# Side-chain changes in a minibinder for a phage tail tape measure protein

A tryptophan, with its broad indole ring, lies among the helices that form the site studied here on a phage tail tape measure protein. Aliphatic side chains share the site with lysines and glutamates. The structures were computed, and every outcome is a prediction drawn from a modelled interface, with nothing measured.

Target sequence, possibly a single domain: MKFSHITGSDGVQAVQLITRAMGDAGIEADEYQSVLDMVAKAAQASGISVDTLADSITKYGAPMRAMGFEMKESIALFSQWEKSGVNTEIAFNGLKKAISNWGKAGKDPREEFKKTLAEIER

Starting minibinder: MSSLSKKQQKVLLIFLIVLAFAGQFLDDDDDDLDDEELEKKFEKFAAKKLGKKDKEKAVKAFKRVFLN

Co-folded model of the target and the binder:
Amino acid sequence: MKFSHITGSDGVQAVQLITRAMGDAGIEADEYQSVLDMVAKAAQASGISVDTLADSITKYGAPMRAMGFEMKESIALFSQWEKSGVNTEIAFNGLKKAISNWGKAGKDPREEFKKTLAEIER
Amino acid sequence: MSSLSKKQQKVLLIFLIVLAFAGQFLDDDDDDLDDEELEKKFEKFAAKKLGKKDKEKAVKAFKRVFLN
Repeated sequence: MKFSHITGSDGVQAVQLITRAMGDAGIEADEYQSVLDMVAKAAQASGISVDTLADSITKYGAPMRAMGFEMKESIALFSQWEKSGVNTEIAFNGLKKAISNWGKAGKDPREEFKKTLAEIER
Repeated sequence: MSSLSKKQQKVLLIFLIVLAFAGQFLDDDDDDLDDEELEKKFEKFAAKKLGKKDKEKAVKAFKRVFLN
């Protein structure tokens, strides 16, 4: 398998983990190859193993989608979390706390997320 | 989104540092630190990871999200 050849001996397990995450998120089977390609590219660009990214997708993919993130956005965030040396579970817990705070204030978390990023960019 | 600019990567990094602090140090029930103490603690945390300009952006974002 070309994907397994590129990603090493654990490619079959990573494909199985990603397929499970995509099924949990309600993603159609015809998108599976696109998601696998995104993971392979992110792993090569970041130096993060496919297994690590697949694990993050399995653990956090469905909750990220429920919070309004597309799979491409989630993979980009997971890659940045791993590149930064930040523990993914800790970063995800922080995101949940931010979303909870916005919800308590009666604000739309997806809009507040976008506003926060825009302010950092200025 | 799959191919982020360098500017977008820095923005996400700054935000992720805010989230990492929150996930590591903010507990809902037993943290009684006031906002000034939390801000100072966050600033020290961010200073270890970011340059001065990016640290200032991170502190502003932290205050916006968690100390507002």

Each variant was built on, and compared with, the best design so far, called the baseline. Binder residues run from 1 to 68, and every target residue named is numbered 70 or above.

## Phe15→Arg and Leu16→Ser

In the binder's first helix, Phe15 lay against target Phe113, Thr116, Leu117 and Ile120, and Leu16 against Gln80 and Trp81. Mutating both left the modelled interaction essentially unchanged, and the baseline stood. Arg15 still met Phe113 and Leu117 and hydrogen-bonded to Gln80, while Ser16 bonded to Ser84. These polar contacts may have offset the lost packing.

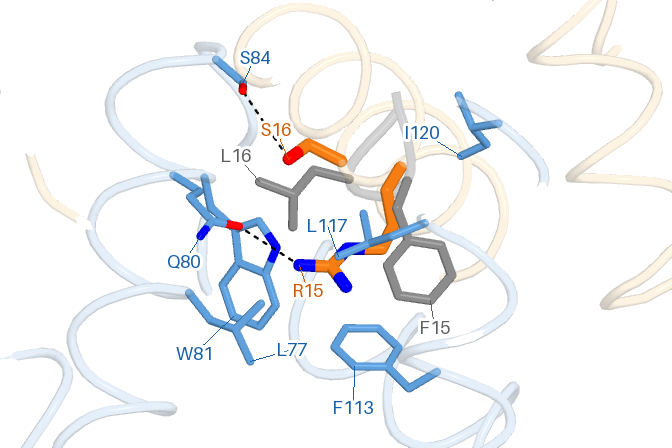
Phe15→Arg and Leu16→Ser near Gln80, Trp81 and Phe113, with old side chains gray, new ones orange and target residues blue. The close-ups each come from a single predicted structure, whose polar contacts are dashed; the description keeps to bonds found in a majority of the models.

## Val11→Thr, Leu38→Ile, Gly51→Pro and Arg64→Lys

Val11, in the first helix, touched target Leu117, Ile120 and Glu121. Third-helix Arg64 formed salt bridges with Glu112 and Glu119 and a hydrogen bond with Thr116, whereas Leu38 and Gly51 had no lasting target contact. Predicted binding held level, so none was retained. Thr11 preserved valine's contacts, and Lys64 kept only Glu119 as a partner.

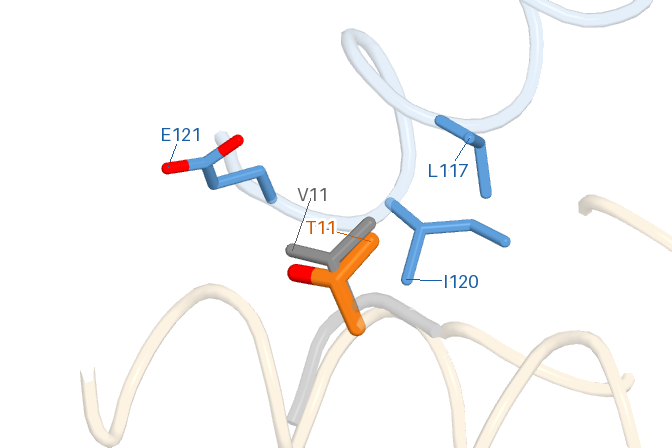
Val11→Thr beside Leu117, Ile120 and Glu121.

## Leu19→Ile

Leu19, further along the first helix, rested on target Gly94 and Leu95. With isoleucine there, the modelled interaction grew stronger, and this became the baseline. Ile19 additionally reached Trp81 and Ala91, and binder Lys60 gained a salt bridge to Glu119. Branching nearer the backbone probably suited this hydrophobic hollow without adding bulk.

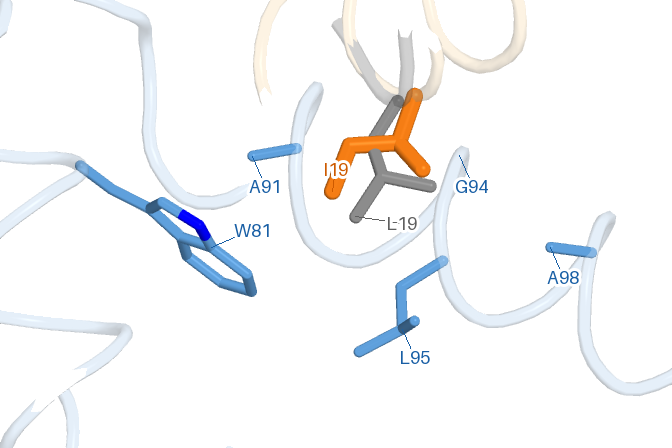
Leu19→Ile among Trp81, Ala91, Gly94 and Leu95.

## Val11→Thr

The valine contacting target Leu117, Ile120 and Glu121 was next mutated alone. The modelled interaction scarcely moved, and valine stayed. Threonine met the same residues, consistent with its similar branched shape.

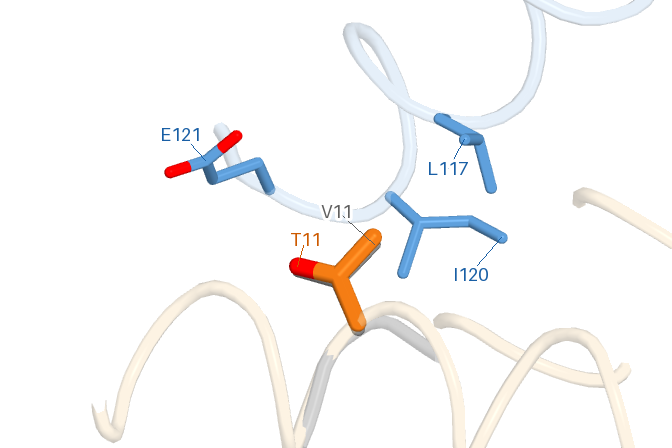
Val11→Thr with Leu117, Ile120 and Glu121.

## Gln9→Leu, Leu13→Asn, Gly23→Phe and Lys57→Arg

In the first helix, Gln9 grazed target Gln80, Leu13 grazed Gln80 and Ser84, and Gly23 lay lightly against Ile90, Asn93, Gly94 and Lys97. Third-helix Lys57 hydrogen-bonded to the Ile120 backbone. This variant was predicted to bind far more weakly and was discarded. Phe23 pressed on Ile90 and Asn93, Arg57 bonded to the Arg122 backbone instead, and binder Arg64 approached the like-charged Lys115. Crowding by a ring in place of glycine is plausible, but no mutation was isolated.

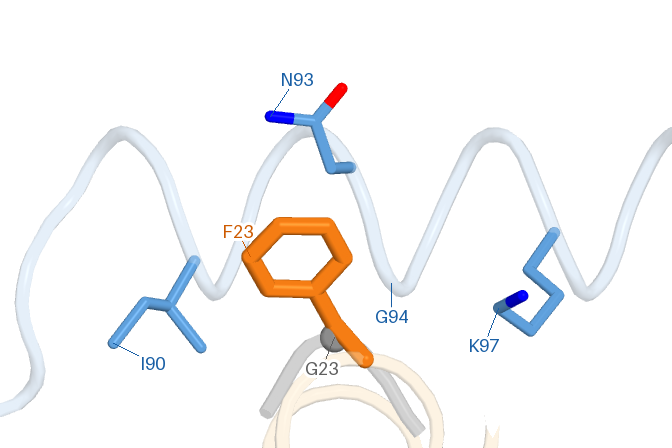
Gly23→Phe near Ile90, Asn93, Gly94 and Lys97.

## Lys7→Arg

Lys7, in the loop before the first helix, leaned on target Glu121. Arginine made no appreciable difference to the modelled interaction and was not kept. It added a salt bridge to Glu121 and a hydrogen bond to its backbone, gains perhaps cancelled by the cost of displacing water.

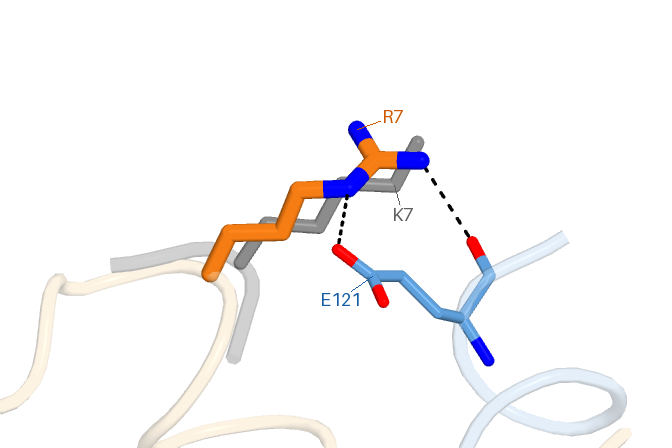
Lys7→Arg beside Glu121.

## Met1→Ser, Val11→Thr, Ala20→Gln and Arg64→Lys

Met1 had no persistent partner, Val11 retained its earlier contacts, first-helix Ala20 brushed target Val86 and Ile90, and Arg64 paired with Glu119. Together the mutations strengthened the modelled interaction, and all entered the baseline. Gln20 settled against Val86 and Ser1 skimmed Lys72. Thr11 kept valine's partners, while Lys64 held Glu119 near the like-charged Lys115, and binder Lys60 lost its salt bridge. Glutamine's longer reach may have helped, although only Val11→Thr had been tried alone, without effect.

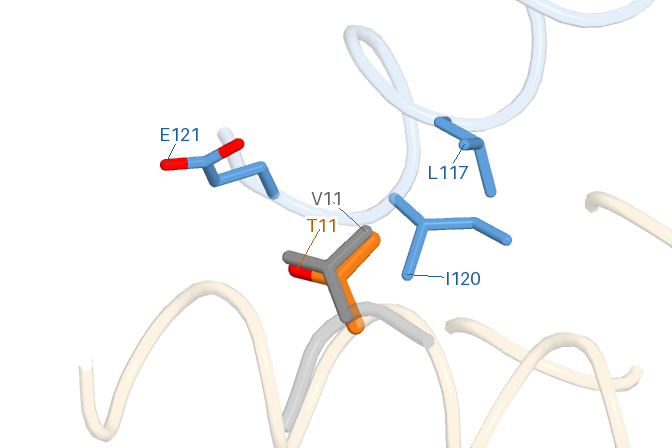
Val11→Thr against Leu117, Ile120 and Glu121.

## Lys64→Asn and Phe66→Leu

In the third helix, Lys64 bridged to target Glu119, and Phe66 covered Lys97 and Ala98. The predicted strength was much the same after both mutations, leaving the baseline in place. Asn64 gave up the salt bridge but also the repulsion from Lys115, possibly an even trade. Leu66 kept Lys97 and made a backbone hydrogen bond with Asn101.

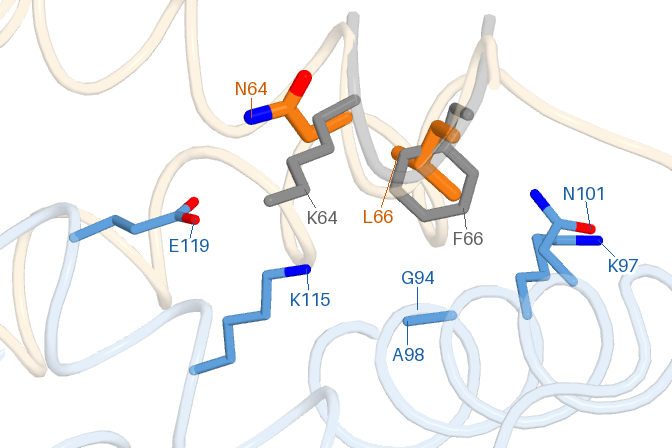
Phe66→Leu and Lys64→Asn near Lys97, Asn101, Lys115 and Glu119.

## Lys7→Tyr and Leu16→Thr

Lys7 touched target Glu121, and Leu16 now lay against Trp81 and Val86. A stronger modelled interaction followed, and both mutations were carried forward. Tyr7 spanned Leu117 and Glu121, Thr16 kept leucine's partners, and binder Leu4 came to rest on Glu73, Ala76 and Leu77. The ring may have extended the hydrophobic cover, or the smaller threonine may have allowed closer seating; their contributions were not separated.

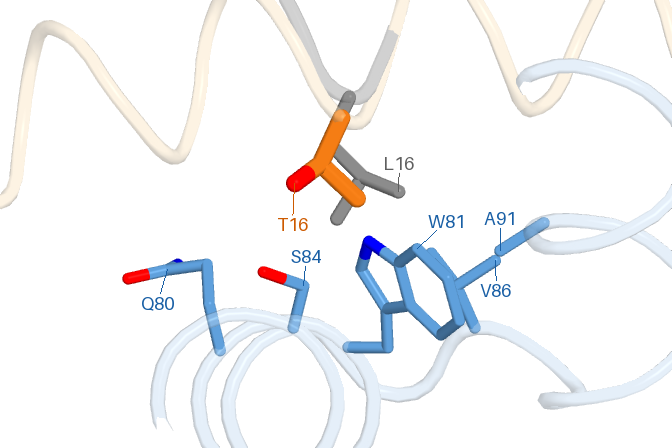
Leu16→Thr near Trp81, Ser84 and Val86.

## Gln20→Thr, Leu26→Phe, Lys57→Arg and Phe66→Met

Gln20 contacted target Val86, and loop residue Leu26 made a backbone hydrogen bond with Lys97. Lys57 bonded to the Ile120 and Arg122 backbones, while Phe66 covered Lys97 and Ala98. The modelled interaction weakened, and the set was dropped. Thr20 kept Val86 and Arg57 added a bond to the Glu121 backbone, but Phe26 replaced the Lys97 hydrogen bond with packing, and Met66 retained only Ala98. Binder Gln9 also lost its bond to Lys83, and Ile19 left Ala91, suggesting several small losses.

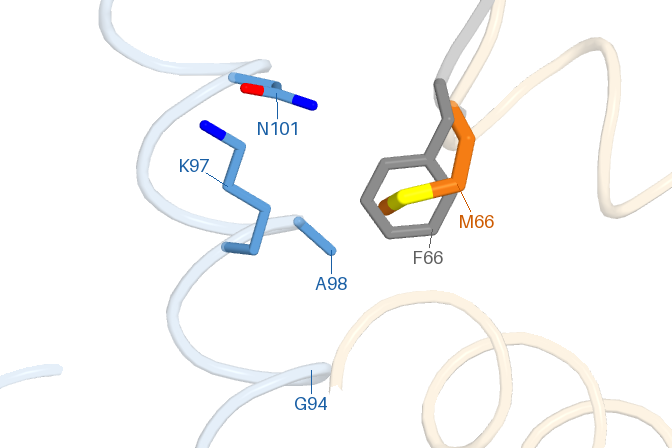
Phe66→Met near Lys97, Ala98 and Asn101.

## Phe15→Tyr and Ile19→Tyr

Phe15 nestled among target Leu95, Phe113, Thr116, Leu117 and Ile120, and Ile19 among Trp81, Ala91, Gly94 and Leu95. The paired tyrosines made the modelled interaction much weaker and were rejected. Tyr15 retained only Thr116, Tyr19 exchanged Trp81 for Ala98, and binder Leu4 lost Glu73, Ala76 and Leu77. Since position 15 had accepted flexible arginine in another pairing, the likelier problem was fitting rigid, hydroxyl-tipped rings, though either could have been responsible.

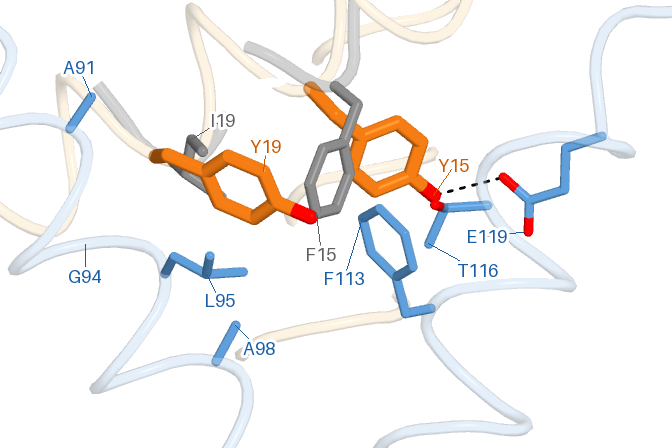
Ile19→Tyr and Phe15→Tyr near Gly94, Leu95, Phe113 and Thr116.

## Thr11→Ala and Lys49→Arg

Thr11 contacted target Leu117 and Ile120 and by now hydrogen-bonded to Glu121. Second-helix Lys49 had no regular target partner. Predicted binding became weaker, so the baseline was kept. Ala11 lost Leu117 and the hydrogen bond, and binder Phe15 slipped off Ile120. As valine and threonine had performed alike, lost side-chain volume seems the likeliest cause.

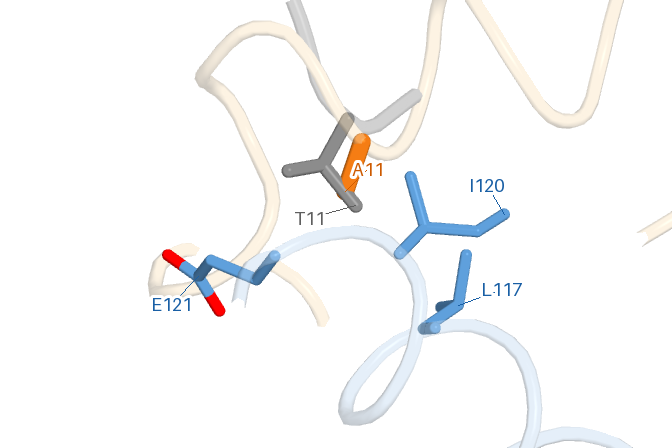
Thr11→Ala beside Leu117, Ile120 and Glu121.

## Leu13→Val and Asp27→Val

Leu13 only skirted target Gln80 and Ser84, as loop residue Asp27 did Lys97. The modelled interaction stayed about level, and neither valine was adopted. Val13 remained peripheral, while Val27 met Asn93, perhaps compensating for hydrogen bonds lost by binder Gln9 and Leu26.

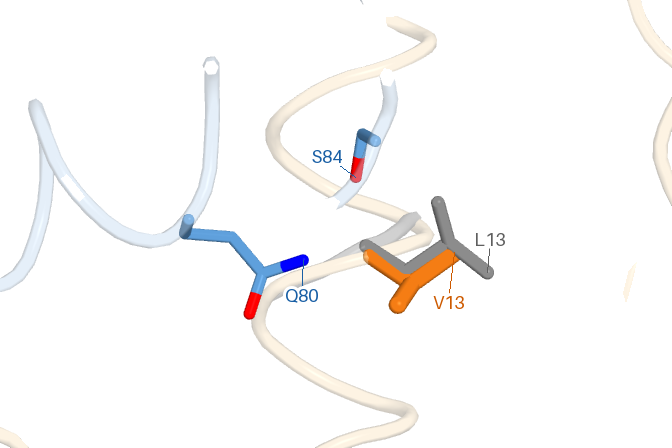
Leu13→Val near Gln80 and Ser84.

## Gln8→Phe and Leu12→Arg

Gln8, just before the first helix, lay against target Glu121 and made a backbone hydrogen bond with it; Leu12 rested on Gln80. This pair weakened the modelled interaction and was set aside. Arg12 kept Gln80, but Phe8 hardly reached Glu121, and binder Leu4 lost Glu73, Leu77 and Phe113. The binder's amino-terminal segment appeared to have loosened.

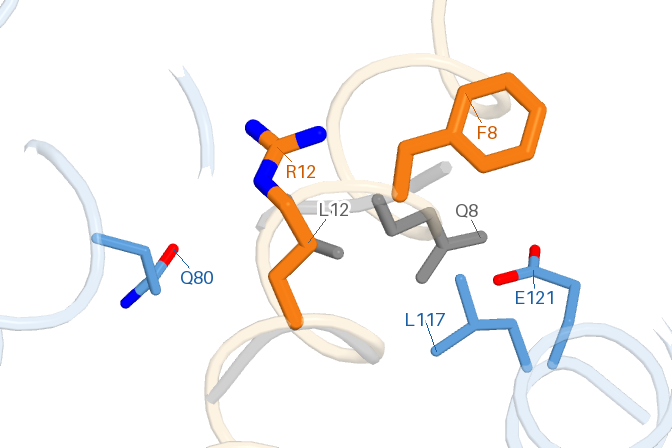
Leu12→Arg and Gln8→Phe near Gln80, Leu117 and Glu121.

## Ile19→Val

Ile19 occupied the hollow formed by target Trp81, Ala91, Gly94 and Leu95. Shortening it had little effect on predicted binding, and isoleucine remained. Val19 lost Trp81 but kept the rest, suggesting that branching or the Ala91 contact mattered more than reaching the tryptophan.

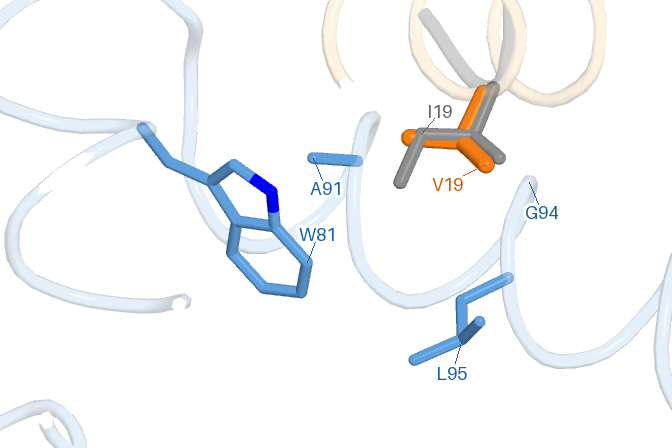
Ile19→Val among Trp81, Ala91, Gly94 and Leu95.

## Leu4→Met

Leu4, in the amino-terminal loop, sat on target Glu73, Ala76, Leu77 and Phe113. With methionine the modelled interaction was comparable, and the baseline did not change. Met4 also reached Leu117, a gain possibly offset by the cost of ordering a more flexible chain.

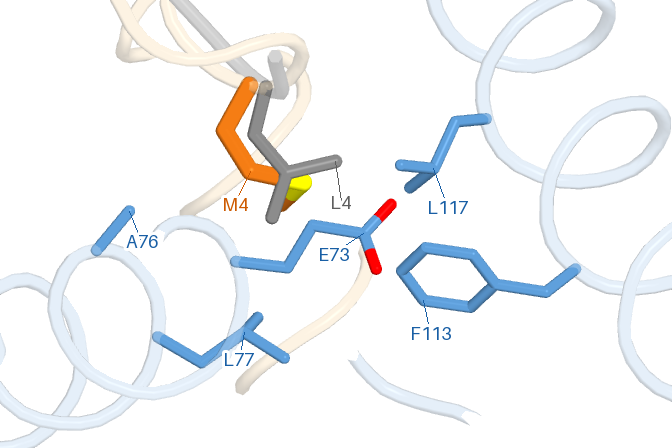
Leu4→Met near Glu73, Ala76, Leu77, Phe113 and Leu117.

## The best design and what the predictions favor

The best design carried Met1→Ser, Lys7→Tyr, Val11→Thr, Leu16→Thr, Leu19→Ile, Ala20→Gln and Arg64→Lys. Its modelled interaction was far stronger than at the start, and its interface was confidently predicted.

Final sequence: SSSLSKYQQKTLLIFTIVIQFAGQFLDDDDDDLDDEELEKKFEKFAAKKLGKKDKEKAVKAFKKVFLN

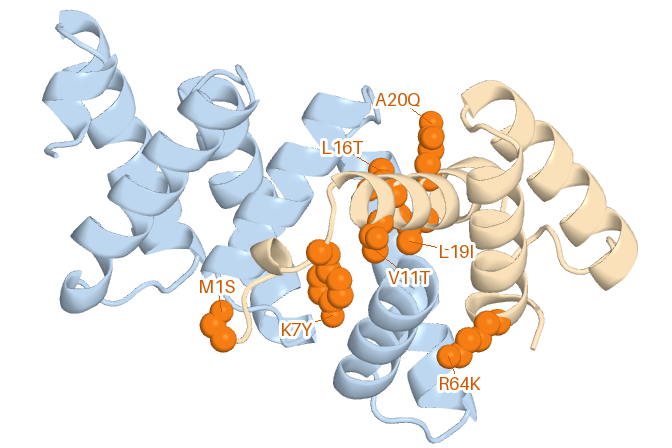
The final complex, with the target pale blue, the binder pale orange and side chains differing from the start as orange spheres.

The predictions favored a binder whose first helix covered the target's hydrophobic surface with closely fitting side chains. Position 19 suited isoleucine or valine against Ala91, Gly94 and Leu95, the only preference established by a single-mutation gain. Position 11 suited threonine or valine against Leu117 and Ile120, with Phe15 filling the space beside Phe113. Leucine or methionine served at position 4, over Ala76 and Leu77. Tyr7, Thr16 and Gln20 were favored only in combination with other mutations.

At the margins, the best design held hydrogen bonds from Gln8 to Glu121, Leu26 to Lys97, and Lys57 to the target backbone, while Val65 and Phe66 covered Ala98. An added salt bridge at position 7 brought no predicted benefit, and the one at 64 appeared dispensable. With the caution that each came from a combined variant, the predictions argued against paired tyrosines at 15 and 19, a bulky ring at 23, alanine at 11, and Phe8 together with Arg12.